The target was a phage tail assembly protein from Sphingomonas.

Target sequence: MADQNDSTATTARLFSDFTLDAPIRIGDKIVQEAGTKIQVRRPSAGELRGIDISAVISRCDYAQIEKLAPRLTNPVLHKEYVAAMDPADFVQLGGEIVDFLLPKAVKQAASQSA

Starting nanobody binder, numbered sequentially along the chain: QVQLVETGGGLVQAGGSLRLSCAASGNTSDVVAIGWFRQAPGKQRELVAAINSVSTTYYADSVKGRFTISRDNTKGSVYLQMNSLKPEDTAVYYCAALTLRDGEFVYAYWGRGTQVTVSS

Predicted structure:
Amino acid sequence: MADQNDSTATTARLFSDFTLDAPIRIGDKIVQEAGTKIQVRRPSAGELRGIDISAVISRCDYAQIEKLAPRLTNPVLHKEYVAAMDPADFVQLGGEIVDFLLPKAVKQAASQSA
Amino acid sequence: QVQLVETGGGLVQAGGSLRLSCAASGNTSDVVAIGWFRQAPGKQRELVAAINSVSTTYYADSVKGRFTISRDNTKGSVYLQMNSLKPEDTAVYYCAALTLRDGEFVYAYWGRGTQVTVSS
């Protein structure tokens, strides 16, 4: 059974995911266990409000990813969780967000330059 | 100001490979990504692949699985490895730097291009 519904010539994924390799700890408490699958949603225009989009797309800027994560993740990765997560898991989170934004930026600019 | 110089073009048989290089110099602080474009005679210029400073990539469907974009941060160079080349890949290839200006993404800097010709 296909999970995707291809209604256009270009299929855009609305969600991606990654699995935490390390637990997220706040003080003595584990707030997210290792092995938790984090779903990441494609951002809407409203969810990008207040975000330096070029910093996200160009270099996966930490401060911008920290702001975006609570808006886009399920289970929610709160700002303080992002600050406490393993660096390798942070890189995966940032990569999923950039993957949603980079294709549109590079393609739209290409159409305008043609 | 950013200067971009392409090298590595040439003539190759179908099924062959070429590696293009894009050397970037100048102040790249406002560069969001580097893209490779191509333009065949009589056709519009099209985006082929793009890469940002942390090696997140984009590929056009027509080259996915055959072309690989990469970068060398120590040299400030971006590469396009082109494998399994087909005659329809024949084009002038350009590298271009994507910037954000007044809320708009624009390819503000372009190289002069390098010719790739795939025969038979």
């Amino acid at each position: 059974m296909a999970d995707q519904n291809d209604s256009t010539a270009t299929t855009a994924r609305l969600f991606s995911d990654f699995t935490l390799d390390a637990p997220i700890r706040i003080g003595d408490k584990i707030v997210q266990e290792a092995g938790t699958k984090i779903q990441v949603r494609r951002p809407s225009a409203g969810e990008l409000r207040g975000i330096d989009i070029s910093a996200v797309i160009s270099r996966c800027d930490y401060a911008q990813i920290e702001k975006l994560a609570p808006r886009l993740t399920n289970p929610v990765l709160h700002k303080e969780y992002v600050a406490a997560m393993d660096p390798a898991d942070f890189v995966q989170l940032g990569g999923e967000i950039v993957d949603f934004l980079l294709p549109k930026a590079v393609k739209q600019a290409a159409s305008q330059s043609a | 100001q950013v200067q971009l110089v392409e090298t590595g073009g040439g003539l190759v048989q179908a099924g062959g490979s070429l590696r293009l290089s894009c050397a970037a110099s100048g102040n790249t602080s406002d560069v969001v990504a580097i893209g490779w474009f191509r333009q065949a005679p009589g056709k519009q210029r099209e985006l082929v692949a793009a890469i940002n400073s942390v090696s997140t990539t984009y590929y056009a469907d027509s080259v996915k699985g055959r072309f690989t974009i990469s970068r060398d941060n120590t040299k400030g160079s971006v590469y396009l490895q082109m494998n399994s080349l087909k005659p329809e890949d024949t084009a002038v290839y350009y590298c271009a730097a994507l910037t954000l200006r007044d809320g708009e993404f624009v390819y503000a800097y372009w190289g002069r291009g390098t010719q790739v010709t795939v025969s038979s």

All structures were computed models, and all binding outcomes were predictions drawn from them rather than measurements.

The first mutant carried F105W and V106I in the binder's CDR3. Phe105 had rested against target Ile57 and Ala105, while binder Val106 only grazed target Ala109. The predicted interaction kept about the strength of the template, the best design so far, which was retained. Trp105 additionally reached target Ser54 and Ala109, and Ile106 remained peripheral. The site apparently had room for a larger ring, without clear benefit.

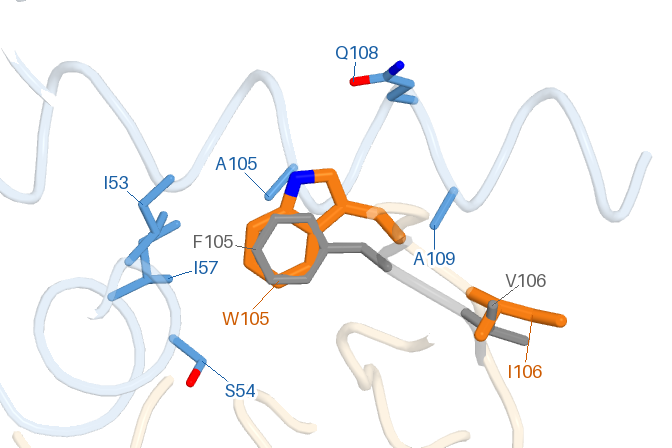
F105W and V106I near target Ile57, Ala105 and Ala109, with old side chains gray, new ones orange and target residues blue. These views use one predicted model apiece and draw its polar contacts as dashes; some don't hold up in repeat predictions, and the text doesn't count them.

The next mutant combined N52H and Y58F in CDR2 with L100V and Y107K in CDR3. Asn52 and Tyr107 had hydrogen-bonded to the backbone of target Ile57 and Val106, respectively. Tyr58 had covered target Pro103, Val106 and Lys107, and Leu100 had touched target Ser54. Modelling classed the mutant as sharply affinity-lowering. No reliable binding geometry emerged, perhaps because both hydrogen bonds were disturbed together.

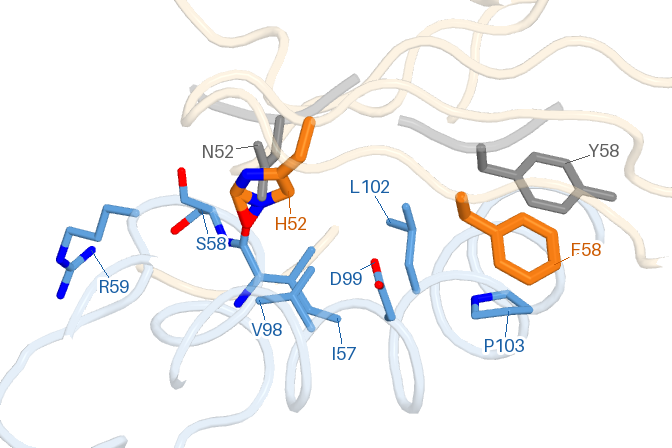
N52H and Y58F near target Ile57, Ser58 and Pro103.

S53T, L98Y, F105E and Y107D followed. Ser53 had hydrogen-bonded to the backbone of target Ser58, while Leu98, Phe105 and Tyr107 had lined the target helix from Ala105 to Ala110. Predicted binding worsened greatly, and the binder could not be placed with confidence. Two carboxylates facing a largely nonpolar surface were a plausible cause, since burying charge costs hydration.

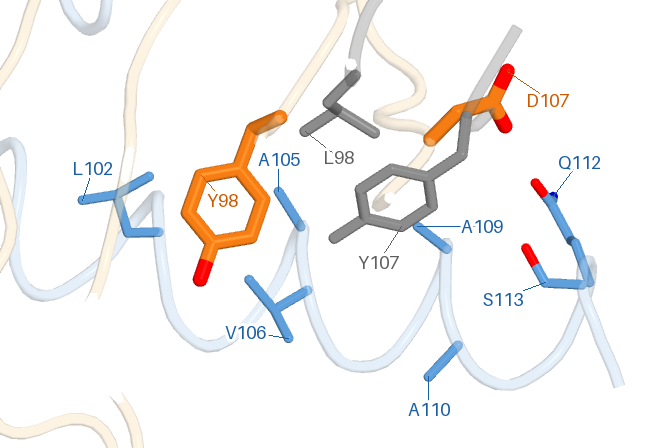
L98Y and Y107D near target Ala105, Val106 and Ala110.

T56S and L98G shortened two side chains. Thr56 in CDR2 had touched target Val98 and Leu102, and binder Leu98 had met target Ala105 and Val106. This form was predicted to perform far worse than the template, with no dependable pose. Both mutations removed nonpolar surface, and glycine may also have loosened the base of CDR3.

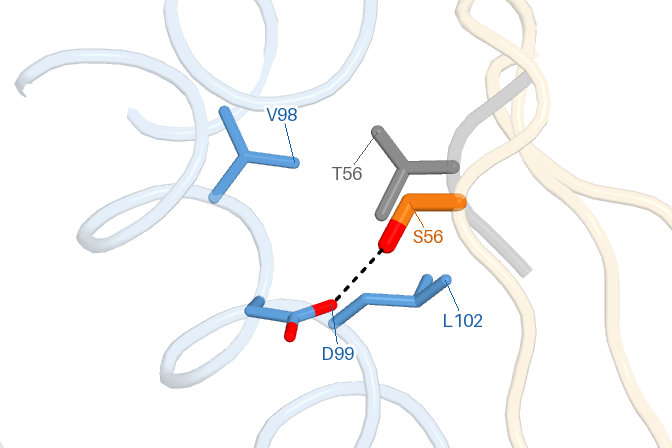
T56S near target Val98, Asp99 and Leu102.

V31P, Y58R, L98E and L100N came next. Val31 in CDR1 had only brushed target Ser58, whereas Tyr58 and Leu98 had flanked target Val106, and Leu100 had met target Ser54. Here the mutations lowered predicted binding steeply and left the pose unresolved. Charged groups probably suited the surroundings of that valine poorly, though no single mutation could be blamed.

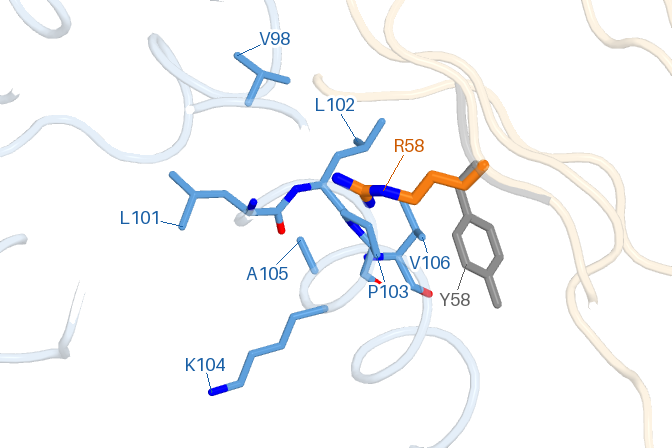
Y58R, overlaid on the template's pose, near target Pro103 and Val106.

N52K and Y58R replaced the amide bonded to target Ile57 and the ring lying over target Pro103, Val106 and Lys107. The modelled interaction lost much of the template's strength, and its geometry became uncertain. Long, flexible cations were unlikely to reproduce either contact, and target Lys107 may have repelled the arginine.

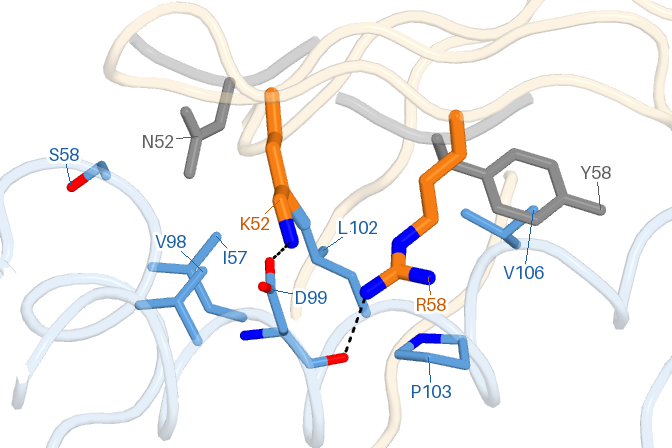
N52K and Y58R near target Ile57, Ser58, Pro103 and Val106.

N52L was then paired with E104H. Besides its hydrogen bond, Asn52 had contacted target Ser58, while Glu104 in CDR3 had scarcely reached target Gln112. The pair was predicted to be strongly affinity-lowering and gave no trustworthy pose. Leucine resembles asparagine in shape but cannot hydrogen-bond through its side chain, making N52L the likelier cause.

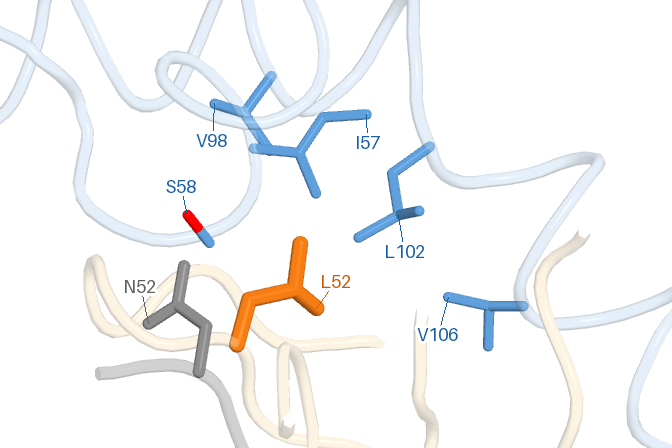
N52L near target Ile57 and Ser58.

V32P and Y58L altered opposite sides of the interface. Val32 in CDR1 had contacted target Ser54, Ile57 and Ser58, and Tyr58 had spanned target Pro103, Val106 and Lys107. The computed verdict was worsened binding. Pro32 kept the valine's partners and binder Phe105 gained target Ser54, but Leu58 no longer reached target Val106. The smaller side chain probably covered that helix less well, although proline could also have strained CDR1.

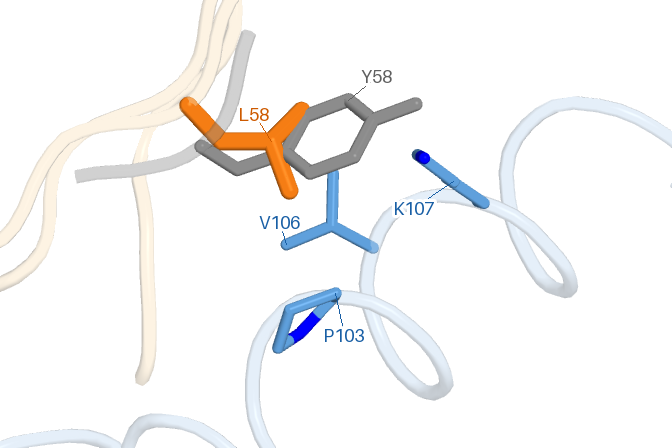
Y58L near target Pro103, Val106 and Lys107.

A33E, A50Y, Y58F and L98N converged on target Val106, which Ala33 had grazed and Ala50, Tyr58 and Leu98 had all contacted. Against the target, this mutant was expected to fare far worse than the template. No convincing complex formed in the model. Tyrosine may have crowded the space that Ala50 fitted, while glutamate and asparagine brought polarity to a hydrophobic patch.

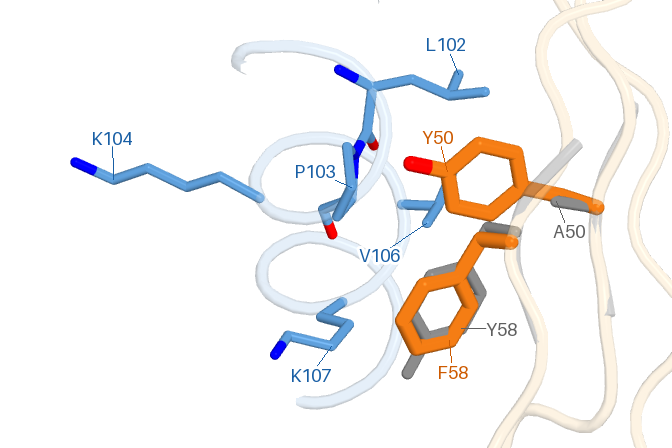
A50Y and Y58F, overlaid on the template's pose, near target Leu102, Val106 and Lys107.

N52R, Y58V, F105H and Y107F were introduced together. Asn52 and Tyr107 had bonded to the target backbone, Tyr58 had covered target Pro103, and Phe105 had bridged target Ile57 and Ala105. Here predicted binding fell sharply, with no settled pose. Losing the short amide and shrinking the aromatic contacts could each have contributed.

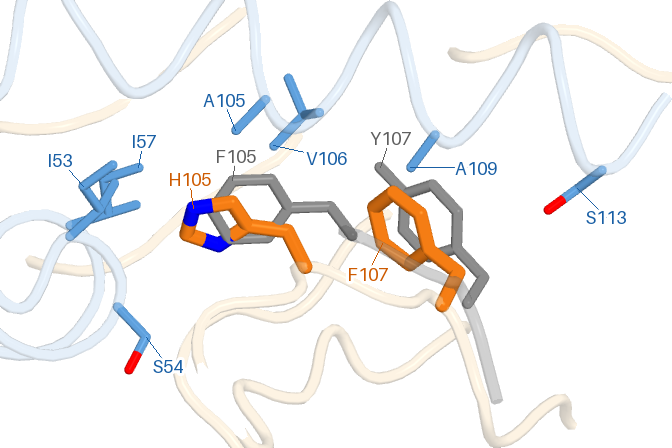
F105H and Y107F, overlaid on the template's pose, near target Ile57, Ala105 and Ala109.

Another mutant carried T57L, Y58H, F105L and Y107L. Thr57 had lightly touched target Leu102, and the three aromatic residues had lain along the target helix from Pro103 to Ala110. The predicted interaction was far weaker than the template's, and the binder's position was indeterminate. Leucine preserved hydrophobicity, so broad ring surfaces may have mattered more than nonpolar character alone.

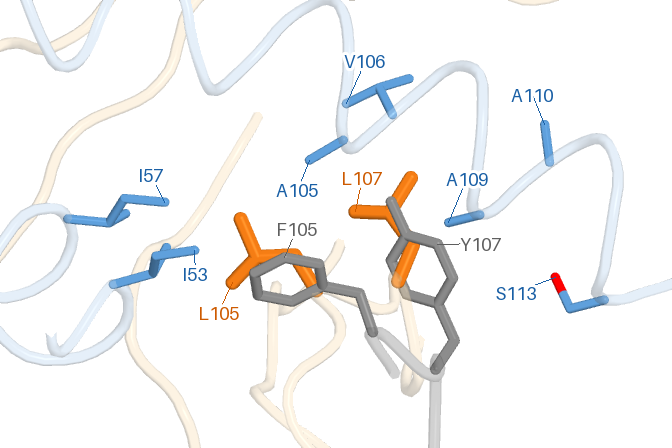
F105L and Y107L near target Ile57, Ala105, Ala109 and Ala110.

S53N and T56F both lay in CDR2, where Ser53 had bonded to the backbone of target Ser58 and Thr56 had touched target Val98 and Leu102. The mutant was computed to be affinity-enhancing and became the template. Asn53 kept the backbone-to-backbone bond and leaned against target Ser58, giving up the serine's side-chain bond. Phe56 contacted target Gly95 and Val98. Glycine leaves a hollow on a helix that a ring can fill, a plausible source of the gain, though neither mutation was tested alone.

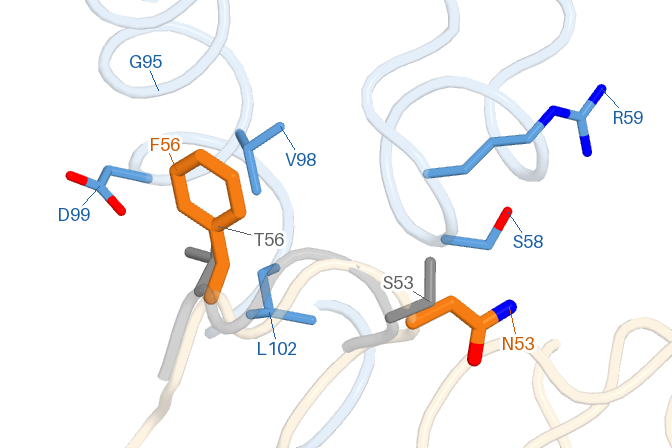
S53N and T56F near target Ser58, Gly95 and Val98.

On this template, V32L, N52H, T57L and Y58D were tried. Val32 and Asn52 had contacted target Ile57 and Ser58, Thr57 had skimmed target Leu102, and Tyr58 had covered target Pro103, Val106 and Lys107. Predicted binding worsened severely, without a credible pose. As in earlier mutants, replacing Asn52 and Tyr58 probably removed important anchors.

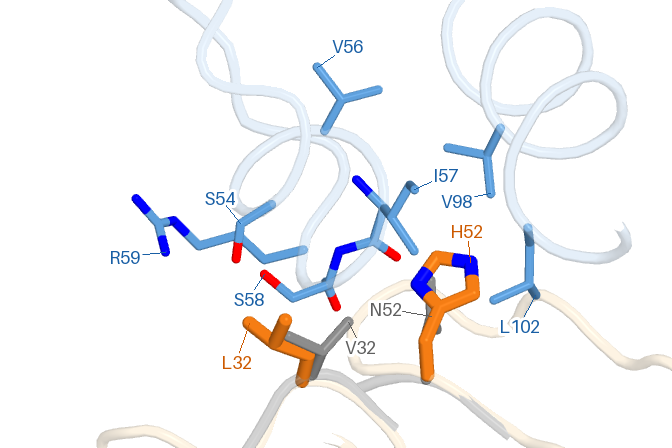
V32L and N52H, overlaid on the template's pose, near target Ser54, Ile57 and Ser58.

N52L and F56Y changed the amide bonded to target Ile57 and the ring seated on target Gly95 and Val98. This form was modelled as performing far worse than the template and could not be positioned reliably. The added hydroxyl might have fitted poorly, but a second collapse with N52L pointed more toward the missing hydrogen bond.

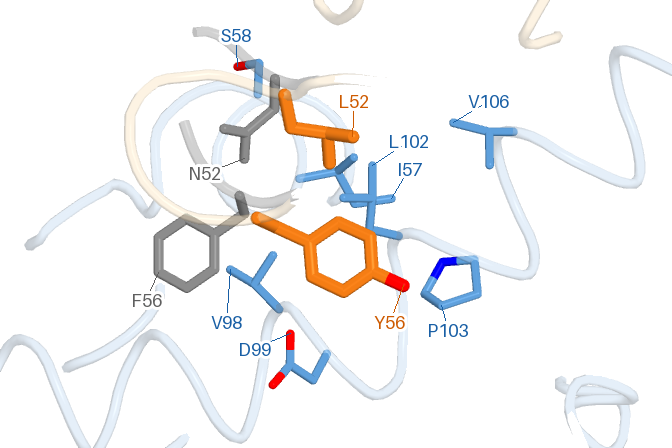
N52L and F56Y, overlaid on the template's pose, near target Ile57, Val98 and Leu102.

N53D and L98A replaced the asparagine paired with target Ser58 and the leucine touching target Val106. Here expected binding dropped steeply, and the pose was again uncertain. Aspartate may have been unwelcome near backbone carbonyls, or alanine may have left a gap beneath CDR3.

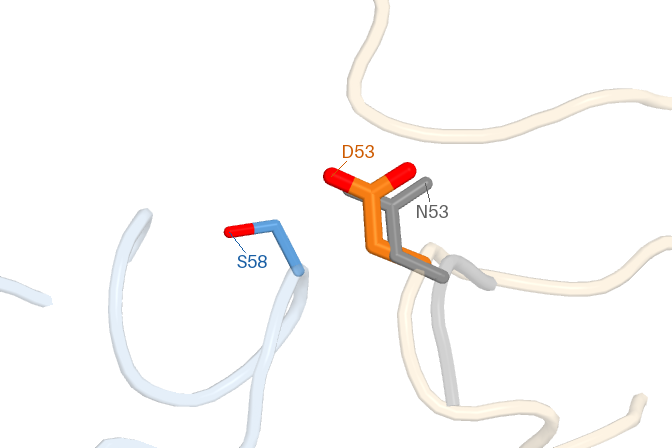
N53D beside target Ser58.

V32L, N53S, F56N and Y107F followed. Val32 and Asn53 had met target Ser58, Phe56 had covered target Gly95 and Val98, and Tyr107 had bonded to the backbone of target Val106. The predicted interaction roughly matched the strength of the template, which was kept. Leu32 added target Ser54, Ser53 regained its side-chain bond, and Asn56 retained only target Val98. Phe107 lost the hydrogen bond but lay against target Val106, Ala109 and Ala110. Binder Ala50 and Leu98 lost target Val106, and Leu100 lost target Ser54. Gains possibly offset losses, and neither the ring at 56 nor the hydroxyl at 107 appeared indispensable.

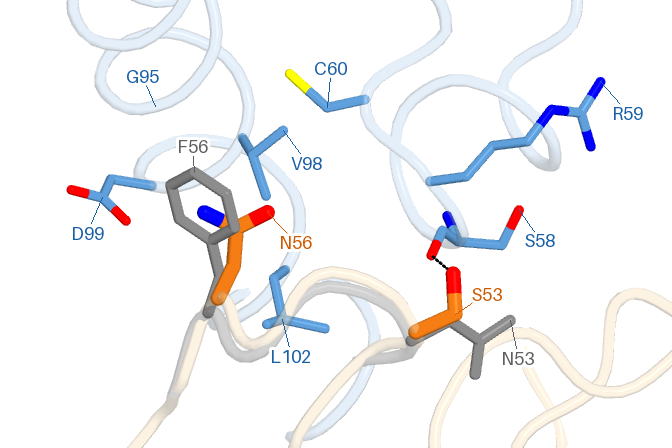
N53S and F56N near target Ser58, Gly95 and Val98.

V54F and G103F added two rings. Val54 in CDR2 had touched target Arg59, while Gly103 in CDR3 had no consistent partner. The prediction marked the mutant as strongly affinity-lowering. Phe54 reached target Arg59, Cys60 and Val91 and made a backbone bond with target Ser58, while Phe103 found no steady contact. Binder Leu100 and Phe105 lost target Ser54 and Ile53, respectively. The contacts did not readily explain so large a decline, though replacing glycine may have distorted CDR3.

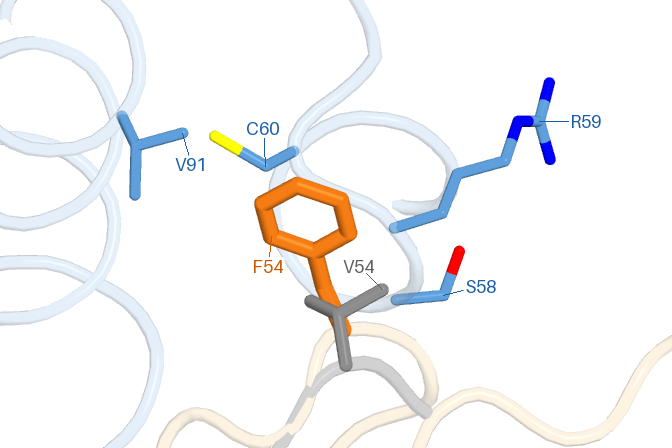
V54F near target Ser58, Arg59, Cys60 and Val91.

V32D, I34T, T57A and Y107W were then combined. Val32 had contacted target Ile57 and Ser58, Ile34 had no steady partner, and Thr57 had grazed target Leu102. Tyr107 had bonded to target Val106 and covered target Ala109 and Ala110. Predicted binding improved, and all four mutations were carried forward. Asp32 hydrogen-bonded to target Ser54, while Trp107 kept the backbone bond and added nonpolar contact with target Val106, which binder Leu98 no longer touched. Thr34 and Ala57 gained nothing. The new bond and larger ring were the likeliest contributors, although neither was isolated.

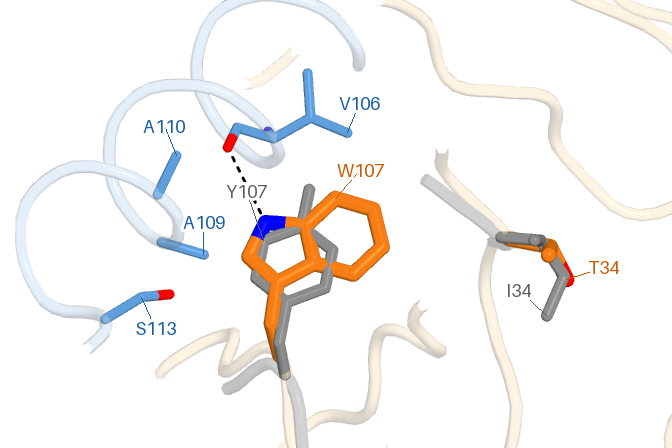
I34T and Y107W, with target Val106, Ala109, Ala110 and Ser113.

This mutant was the best overall, with a confidently modelled interface and far better predicted binding than the starting nanobody. It carried V32D, I34T, S53N, T56F, T57A and Y107W.

Final binder sequence: QVQLVETGGGLVQAGGSLRLSCAASGNTSDVDATGWFRQAPGKQRELVAAINNVSFAYYADSVKGRFTISRDNTKGSVYLQMNSLKPEDTAVYYCAALTLRDGEFVWAYWGRGTQVTVSS

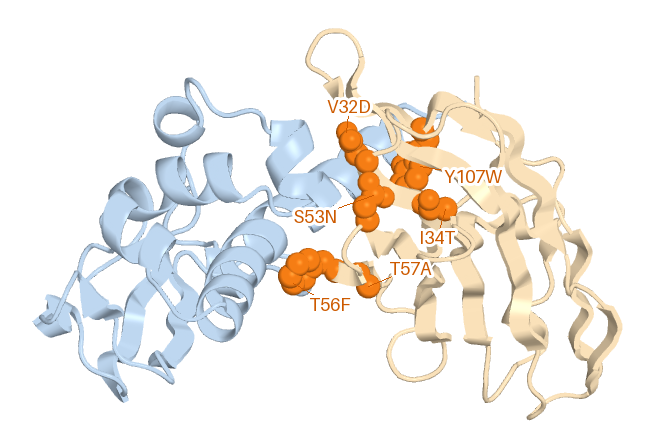
The final complex, with the target pale blue, the binder pale orange and side chains differing from the start as orange spheres.

The predictions favored polar recognition of the target segment from Ser54 to Ser58. Binder Asn52 bonded to its backbone, asparagine or serine at 53 preserved the backbone pairing, and Asp32 engaged the hydroxyl of target Ser54. Elsewhere they favored aromatic cover: binder Phe56 over target Gly95 and Val98, Tyr58 over target Pro103 to Lys107, Phe105 between target Ile57 and Ala105, and Trp107 along target Val106 to Ala110. Binder Phe37, Leu47 and the small Ala50 completed this nonpolar face.

Every mutant that replaced binder Asn52, Tyr58 or Leu98 was predicted to bind worse, although Leu98 ended without a direct contact and may have served to support CDR3. The predictions also disfavored charge against the nonpolar helix, leucine in place of the CDR3 rings, and added bulk at binder positions 54 and 103 together. Because mutations always came in groups, these preferences remained inferences.